A site that mixes charged and hydrophobic side chains poses a double problem: a binder has to cover the nonpolar surface without leaving nearby charges cut off from both water and a partner. The target here, a DUF7344 domain-containing protein from Halobaculum, presents such a mixture on a largely helical surface, and the binder is a 91-residue minibinder. All structures are computed, and effects on binding are judged from those predictions rather than measured.

Target sequence: MPADDVLRGPSDQSESLEEPIGRYPSTASLPEDDRHRVLASERRRHVLAIASARPAPIPLEALAAAVVAREDADPADDETRERAVISLHHVHLPLLDDHGVVEYDPNERELLA

Starting binder: MKIIYVFLKDKETGGTARLEIVDGKPNKFFLYGYSNGIPKKILDKVYEAALEAAPLNSVEKIEKKLKNINLDEVLPYAKEKYEIFAELIEQ

In silico complex, binder last:
């Protein structure tokens, strides 16, 4: 009987919450409470994913369409896209920019980083 | 903590007002009389309705109530000029 058994126990691949830093590296320098706040919105998580996958600058209109598509809504629906533009511009992008996780130019309406 | 925003937009000018609702309780943030050119009568009507709807603490239910208010009652053609919607900001 192997006493130094290297037998693998049950998998430790439990579906724990993904470590936020691994999924959203732009949040790595944030204090834990700030990181939780930044990531508390599905829409903000989509913004971070899009920002990491696409070259800057990303115009607000394009960002809104990409966010809507990730939310399984119709990006061709003007009303749905315009609502996303409004909340991204007034709420989400300013919050992300204030925490330093993105760089948003509200005058040009572009995500720069 | 559940945060819902109610947005009010002037479709012609793009002027926007918003109200924050935290766990079913309104938390005034940027709701002003002439902020972004929206008439005070419209702001007050929407705000009053949002106060009544806030305890529902549901985007769908709040938005449904707000879209049923009669804005033409306070200004002619207001239903066509302003858009009201809600969004779940955080949960």
């Amino acid at each position: 009987m192997p006493a130094d058994d290297v037998l693998r126990g049950p998998s430790d691949q439990s579906e724990s919450l993904e470590e936020p830093i691994g999924r959203y590296p732009s949040t790595a320098s944030l204090p834990e409470d700030d990181r939780h706040r930044v990531l508390a919105s599905e829409r903000r998580r989509h913004v971070l994913a899009i920002a990491s996958a696409r070259p800057a600058p990303i115009p607000l209109e394009a960002l809104a369409a990409a966010v809507v598509a990730r939310e399984d809504a119709d990006p061709a629906d003007d009303e749905t896209r315009e609502r996303a533009v409004i909340s991204l511009h007034h709420v989400h992008l300013p919050l992300l920019d204030d925490h330093g996780v993105v760089e948003y130019d509200p005058n040009e309406r572009e995500l720069l980083a | 903590m559940k945060i819902i925003y109610v947005f009010l937009k002037d479709k012609e000018t793009g002027g926007t007002a918003r109200l924050e609702i935290v766990d079913g309780k309104p938390n005034k943030f940027f709701l002003y009389g002439y902020s972004n050119g929206i008439p005070k009568k419209i702001l007050d009507k929407v705000y009053e309705a949002a106060l009544e709807a806030a305890p529902l603490n549901s985007v769908e239910k709040i938005e449904k109530k707000l879209k049923n208010i009669n804005l033409d009652e306070v200004l002619p053609y207001a239903k066509e000029k302003y858009e009201i919607f809600a969004e779940l900001i955080e949960q």

The first mutant changes binder Glu90 to Leu, on strand 4. The glutamate forms salt bridges with target Arg37 and Arg44 and rests against Ala40. The predicted consequence for complex formation is a large loss, so the starting design stays the best so far. No reliable binding pose emerges, plausibly because leucine offers the arginines no countercharge.

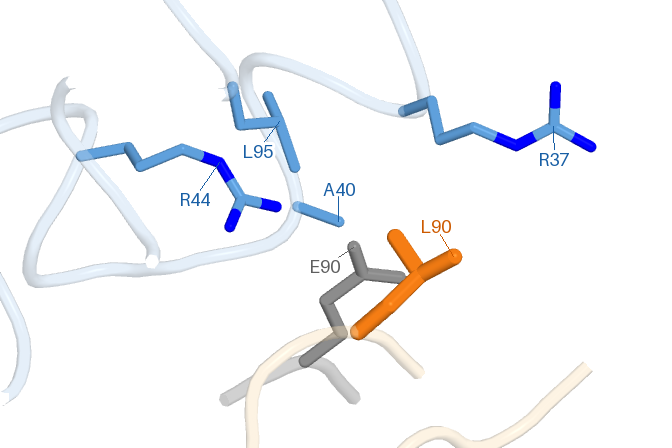
Glu90 to Leu near target Arg37, Ala40, Arg44 and Leu95, with the old side chain gray, the new one orange and target residues blue. Throughout, dashed lines are the polar contacts of just the one model drawn; some don't hold up in repeat predictions, and the text doesn't count them.

On strand 1, Tyr5 to Leu replaces a ring that lies against target Val91. The modelled interaction loses strength against the starting design, and the edit is dropped. The binder cannot be placed with confidence, leaving the cause unclear, though hydrophobicity alone seems insufficient here.

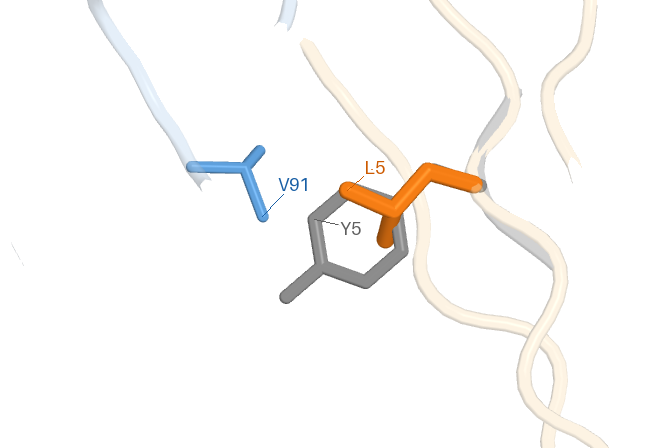
Tyr5 to Leu, beside target Val91.

Glu63 to Trp, on helix 2, alters a residue that makes a salt bridge with target Arg83. Predicted affinity goes down sharply, and Glu63 stays. There is no trustworthy pose to inspect, but the bulky indole may be hard to accommodate here.

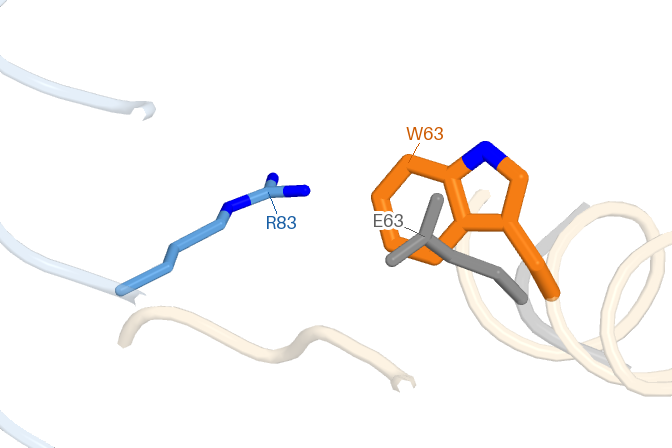
Glu63 to Trp, beside target Arg83.

Phe85 to Trp enlarges a strand 4 ring that packs against target Arg83 and Ile86. This mutant is predicted to be affinity-enhancing and becomes the best design so far. Tryptophan keeps the same partners, and its broader face probably covers more of the isoleucine and the arginine's hydrocarbon stem.

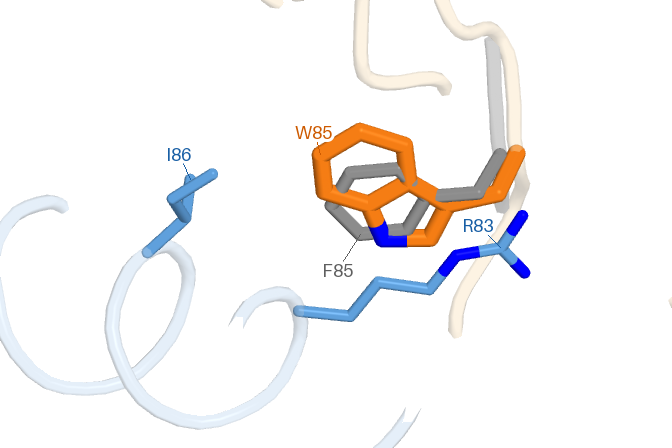
Phe85 to Trp, with target Arg83 and Ile86.

With Trp85 carried forward, Ile84 to Glu changes its strand neighbor, which only grazes target Arg83. The computed effect on binding is a large loss, and Ile84 is retained. No dependable pose is found. So faint a contact hardly explains the result; the new charge may be poorly solvated or may unsettle the strand.

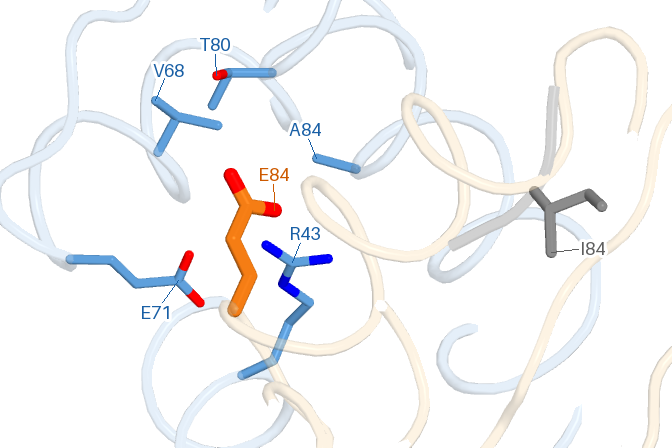
Binder Ile84 to Glu, with target Arg43, Val68, Glu71, Thr80 and Ala84.

Glu90 to Leu is now made in the Trp85 background, where the glutamate still pairs with target Arg37 and Arg44 and touches Ala40. The predicted interaction is weaker than in the best design so far, so Glu90 stays. Leucine touches Arg37 without either salt bridge, and the pose shifts. Binder Arg18 moves from target His90 to Val91, while binder Ile89 leaves His92 and switches its backbone hydrogen bond from Ser41 to Arg44. The charge pairs appear to help hold the binder in register.

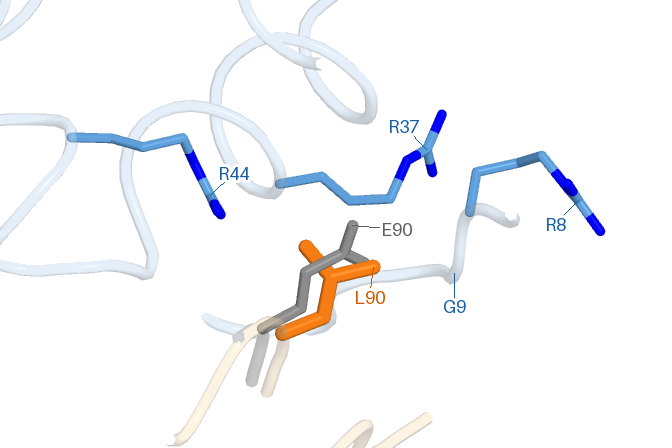
Glu90 to Leu, with target Arg8, Gly9, Arg37 and Arg44.

Phe7 to Ile, on strand 1, replaces a ring that contacts target Ile86, Ser87 and Val91. Expected affinity falls steeply, and the edit is set aside. The binder's placement becomes uncertain. A shorter, branched side chain probably cannot span the patch as the flat ring does.

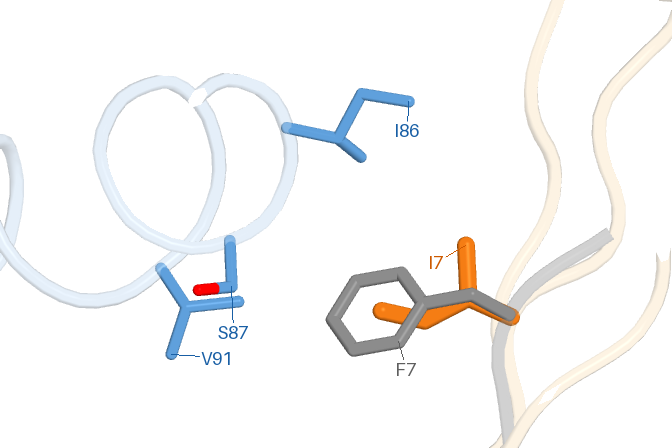
Phe7 to Ile, with target Ile86, Ser87 and Val91.

Trp85 to Asp puts a small acid where the indole lies against target Arg83 and Ile86. The mutant is computed to be strongly affinity-lowering, and Trp85 remains. No convincing complex results. Although aspartate could in principle pair with the arginine, this position seems to need broad nonpolar coverage.

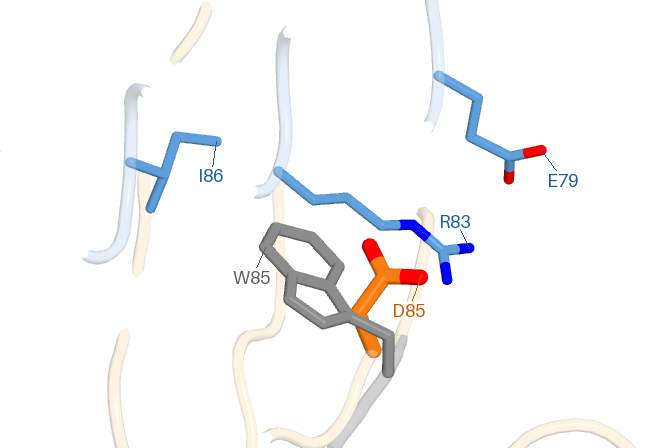
Trp85 to Asp, with target Glu79, Arg83 and Ile86.

The next edit is binder Glu83 to Met, on strand 4. The glutamate forms a salt bridge with target Arg83 and also lies against the like-charged Glu79. The predicted consequence is a gain, making this the best design so far. Methionine packs against target Glu79 and Glu82, and binder Lys9 adds packing against Glu82. Relief of repulsion likely outweighs the lost salt bridge.

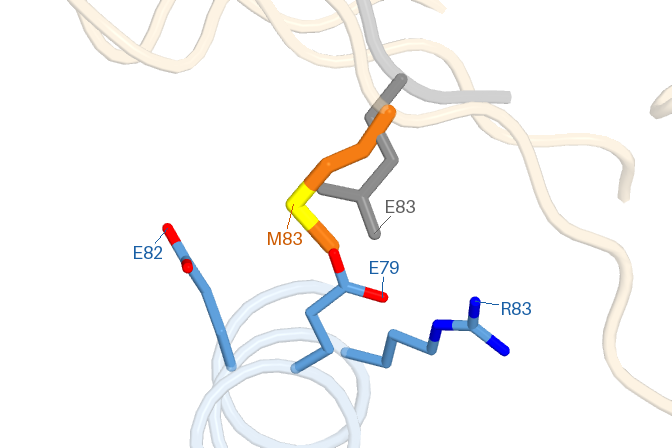
Binder Glu83 to Met, with target Glu79, Glu82 and Arg83.

Lys9 to Tyr, on strand 1, replaces a residue that pairs with the charge of target Glu82 and lies along Glu82 and Ile86. The modelled interaction gains strength, and Tyr9 joins Met83 and Trp85 in the best design so far. Tyrosine packs against both residues and hydrogen-bonds to Glu82. Binder Thr16 loses its packing against target Ile86, as does binder Glu90 against Arg44, but the ring's broader surface may more than compensate.

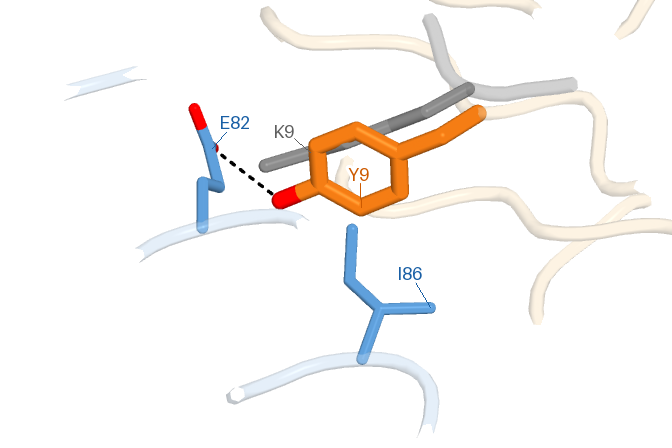
Lys9 to Tyr, with target Glu82 and Ile86.

Binder Ala86 to Met lengthens a strand 4 residue that has no persistent contact with the target. Predicted affinity goes down, so alanine stays. Methionine finds no lasting partner either, and the salt bridge from binder Glu63 to target Arg83 disappears. The effect seems indirect, and the contacts do not establish its cause.

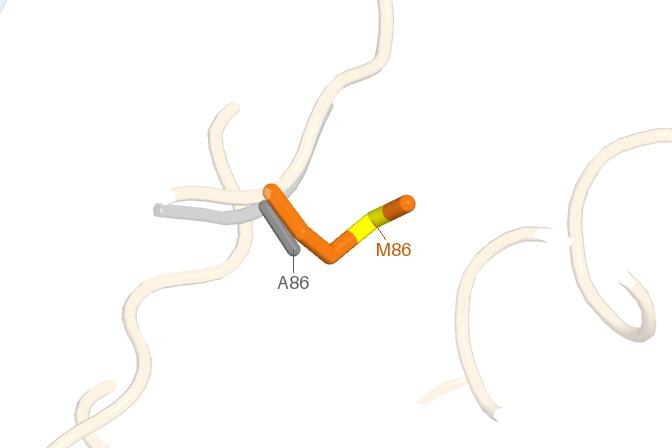
Binder Ala86 to Met, with no target residue close enough to be drawn.

Binder Met83 to Arg brings a positive charge to the position that rests on target Glu79 and Glu82. The mutant is predicted to be affinity-preserving, and the best design so far keeps Met83. Arginine only brushes Glu79. Since two such different residues perform alike, the earlier gain probably came mostly from removing the acid.

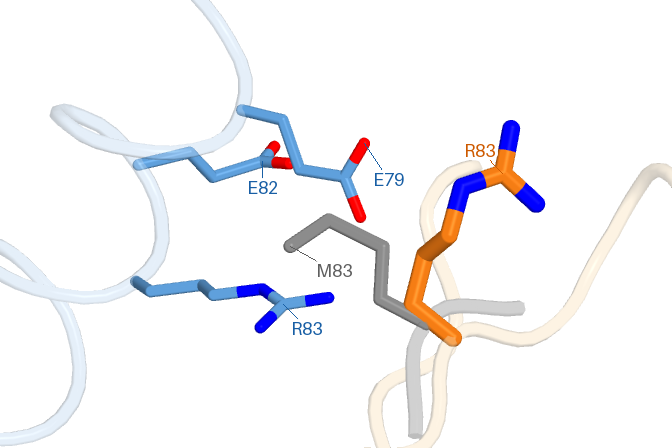
Binder Met83 to Arg, with target Glu79, Glu82 and Arg83.

Tyr9 to Phe removes the hydroxyl from a side chain that hydrogen-bonds to target Glu82 and packs against Glu82 and Ile86. The edit makes essentially no difference to computed binding, and Tyr9 stays. Phenylalanine preserves the packing without the hydrogen bond, suggesting that the ring does most of the work.

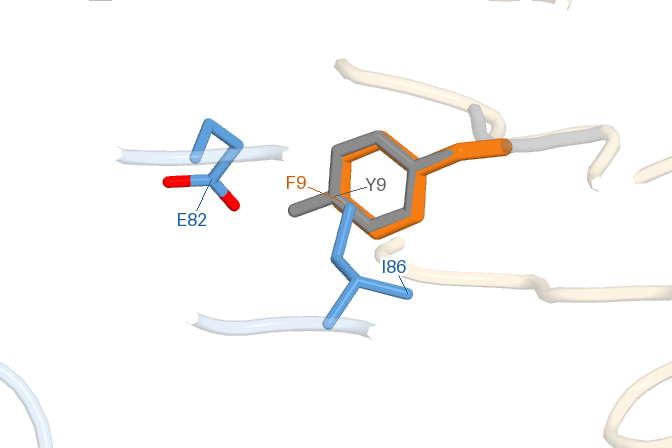
Tyr9 to Phe, with target Glu82 and Ile86.

Glu63 to Met swaps the helix 2 salt-bridge partner of target Arg83 for a flexible, neutral residue. The predicted interaction keeps about the strength of the best design so far, which retains Glu63. Methionine makes no consistent target contact. The bridge thus looks dispensable in this background, and the earlier loss with tryptophan may owe more to bulk or shape than to charge.

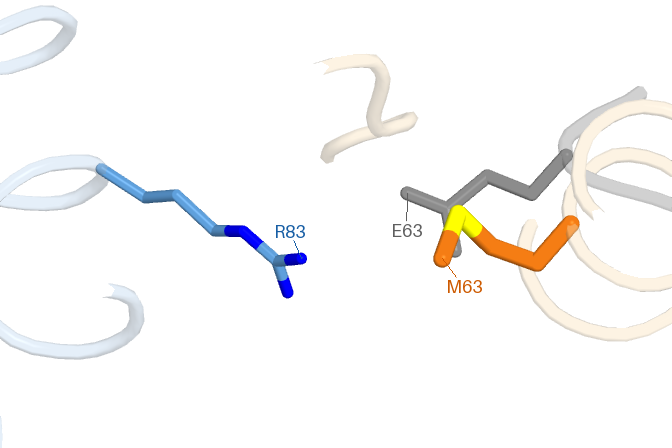
Glu63 to Met, beside target Arg83.

Tyr5 to Asn puts a small amide in place of the ring that rests on target Val91. Predicted affinity goes up, and this mutant becomes the best design so far. Asparagine only skims Val91, while binder Glu90 regains its packing against target Arg44. That packing also returned in mutants that brought no gain, so it is a weak explanation. Given the loss with leucine, a small polar residue may simply sit more comfortably here.

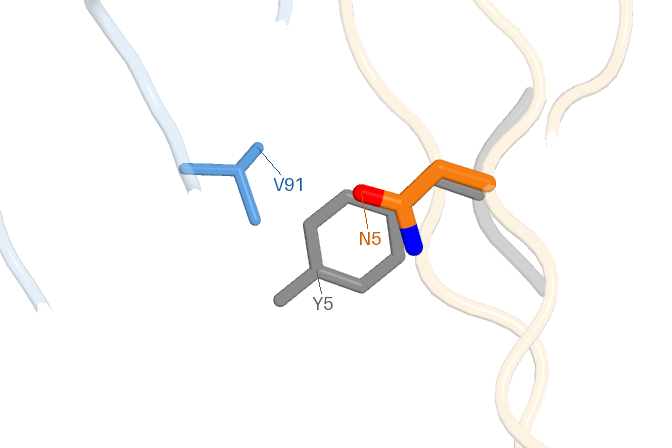
Tyr5 to Asn, beside target Val91.

With Asn5 in place, Phe7 to Asn makes a similar swap at the ring covering target Ile86, Ser87 and Val91. The mutant is modelled as affinity-lowering, and Phe7 is kept. Asparagine has no stable target contact. Binder Glu87 also loses its hydrogen bonds to target Ser87 and His92, and binder Glu63 its bridge to Arg83. The ring probably both covers the patch and seats the polar contacts around it.

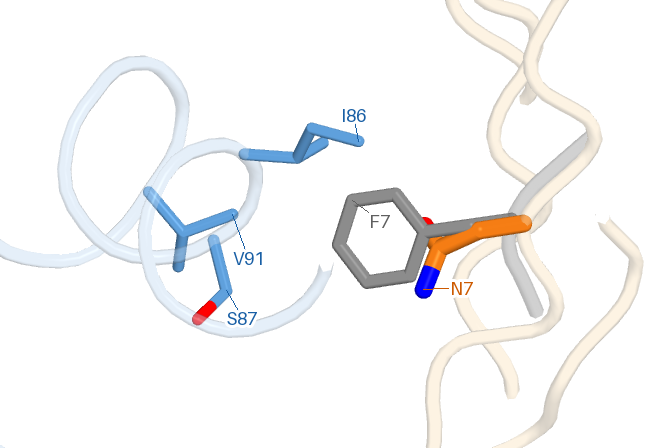
Phe7 to Asn, with target Ile86, Ser87 and Val91.

Trp85 to Tyr changes the ring that lies over target Arg83 and Ile86. The expected consequence for binding is a loss, so tryptophan stays. Tyrosine touches the same residues and binder Met83 now reaches target Arg83, but binder Glu87 loses its hydrogen bond to His92. With both phenylalanine and tyrosine trailing tryptophan, ring area is the likely difference.

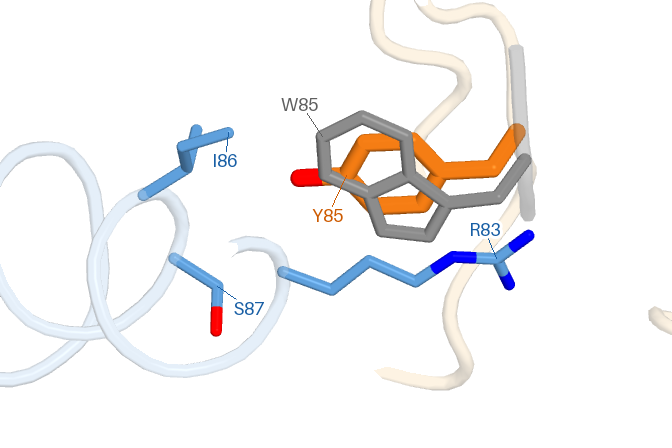
Trp85 to Tyr, with target Arg83, Ile86 and Ser87.

Glu60 to Lys reverses a charge on helix 2 that has no regular partner on the target. The computed interaction keeps roughly the same strength, and the edit is not carried forward. Lysine also stays clear of the target, which presumably explains the indifference to charge.

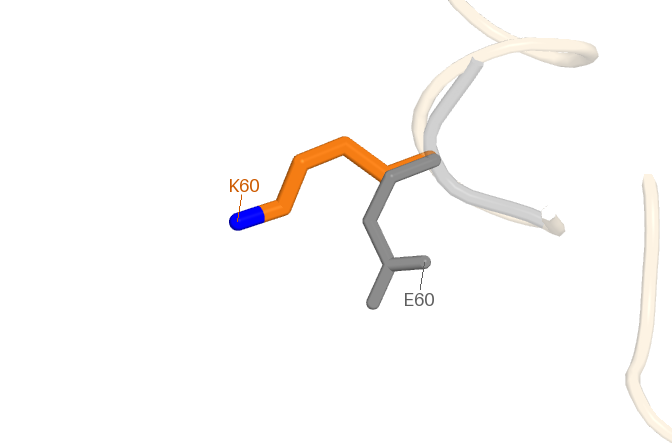
Glu60 to Lys, with no target residue close enough to be drawn.

Gln91 to Glu alters the binder's terminal loop residue, whose backbone hydrogen-bonds to the backbone of target Ala40. Predicted affinity holds steady, and Gln91 remains. Glutamate makes the same bond, consistent with a contact that depends little on the side chain.

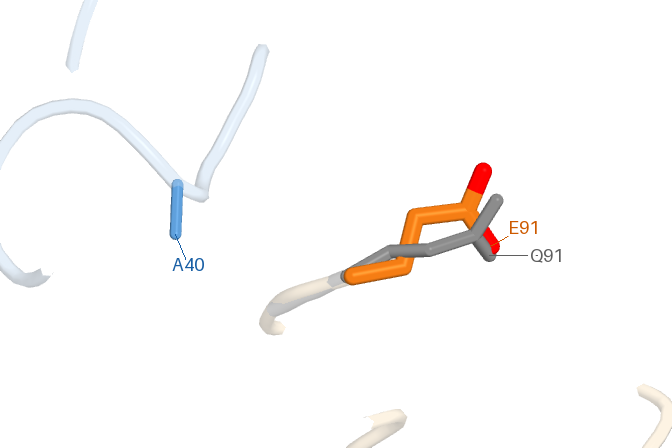
Gln91 to Glu, beside target Ala40.

The best design overall carries Tyr5 to Asn, Lys9 to Tyr, Glu83 to Met and Phe85 to Trp. It ranks far above the starting design in predicted binding, and its interface is modelled with confidence.

Final binder: MKIINVFLYDKETGGTARLEIVDGKPNKFFLYGYSNGIPKKILDKVYEAALEAAPLNSVEKIEKKLKNINLDEVLPYAKEKYMIWAELIEQ

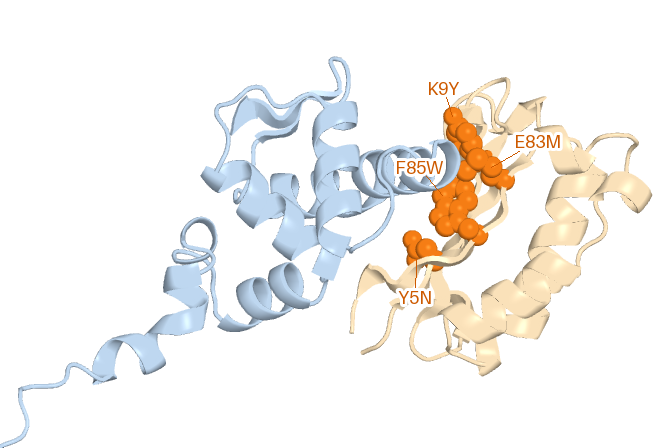
The whole final complex, with the target pale blue, the binder pale orange and the side chains that differ from the start as orange spheres.

Against this target, the predictions favor aromatic coverage of the helical patch around Ile86, supplied by binder strands 1 and 4. Binder Phe7 spans target Ile86, Ser87 and Val91, tyrosine or phenylalanine at position 9 covers Glu82 and Ile86, and tryptophan is the preferred residue tried at 85, over Arg83 and Ile86.

Around those rings, the predictions favor an acid at binder position 90 to meet target Arg37 and Arg44, methionine or arginine at 83 near target Glu79, and the small, polar asparagine at 5. In the final model, binder Glu87 also engages target Arg43, Ser87 and His92, binder Ile89 contacts Ser41, Val91 and His92, and binder Arg18 and Tyr32 rest on Val91 and His90 respectively, though no edit tests these positions. Binder positions 60 and 91 tolerate the charge changes tried, and 63 accepts methionine.

The changes to the binder that the predictions disfavor are removing the ring at 7, shrinking or charging the residue at 85, placing an acid at 83 or 84, using leucine at 5 or 90, and adding the bulk of tryptophan at 63 or methionine at 86.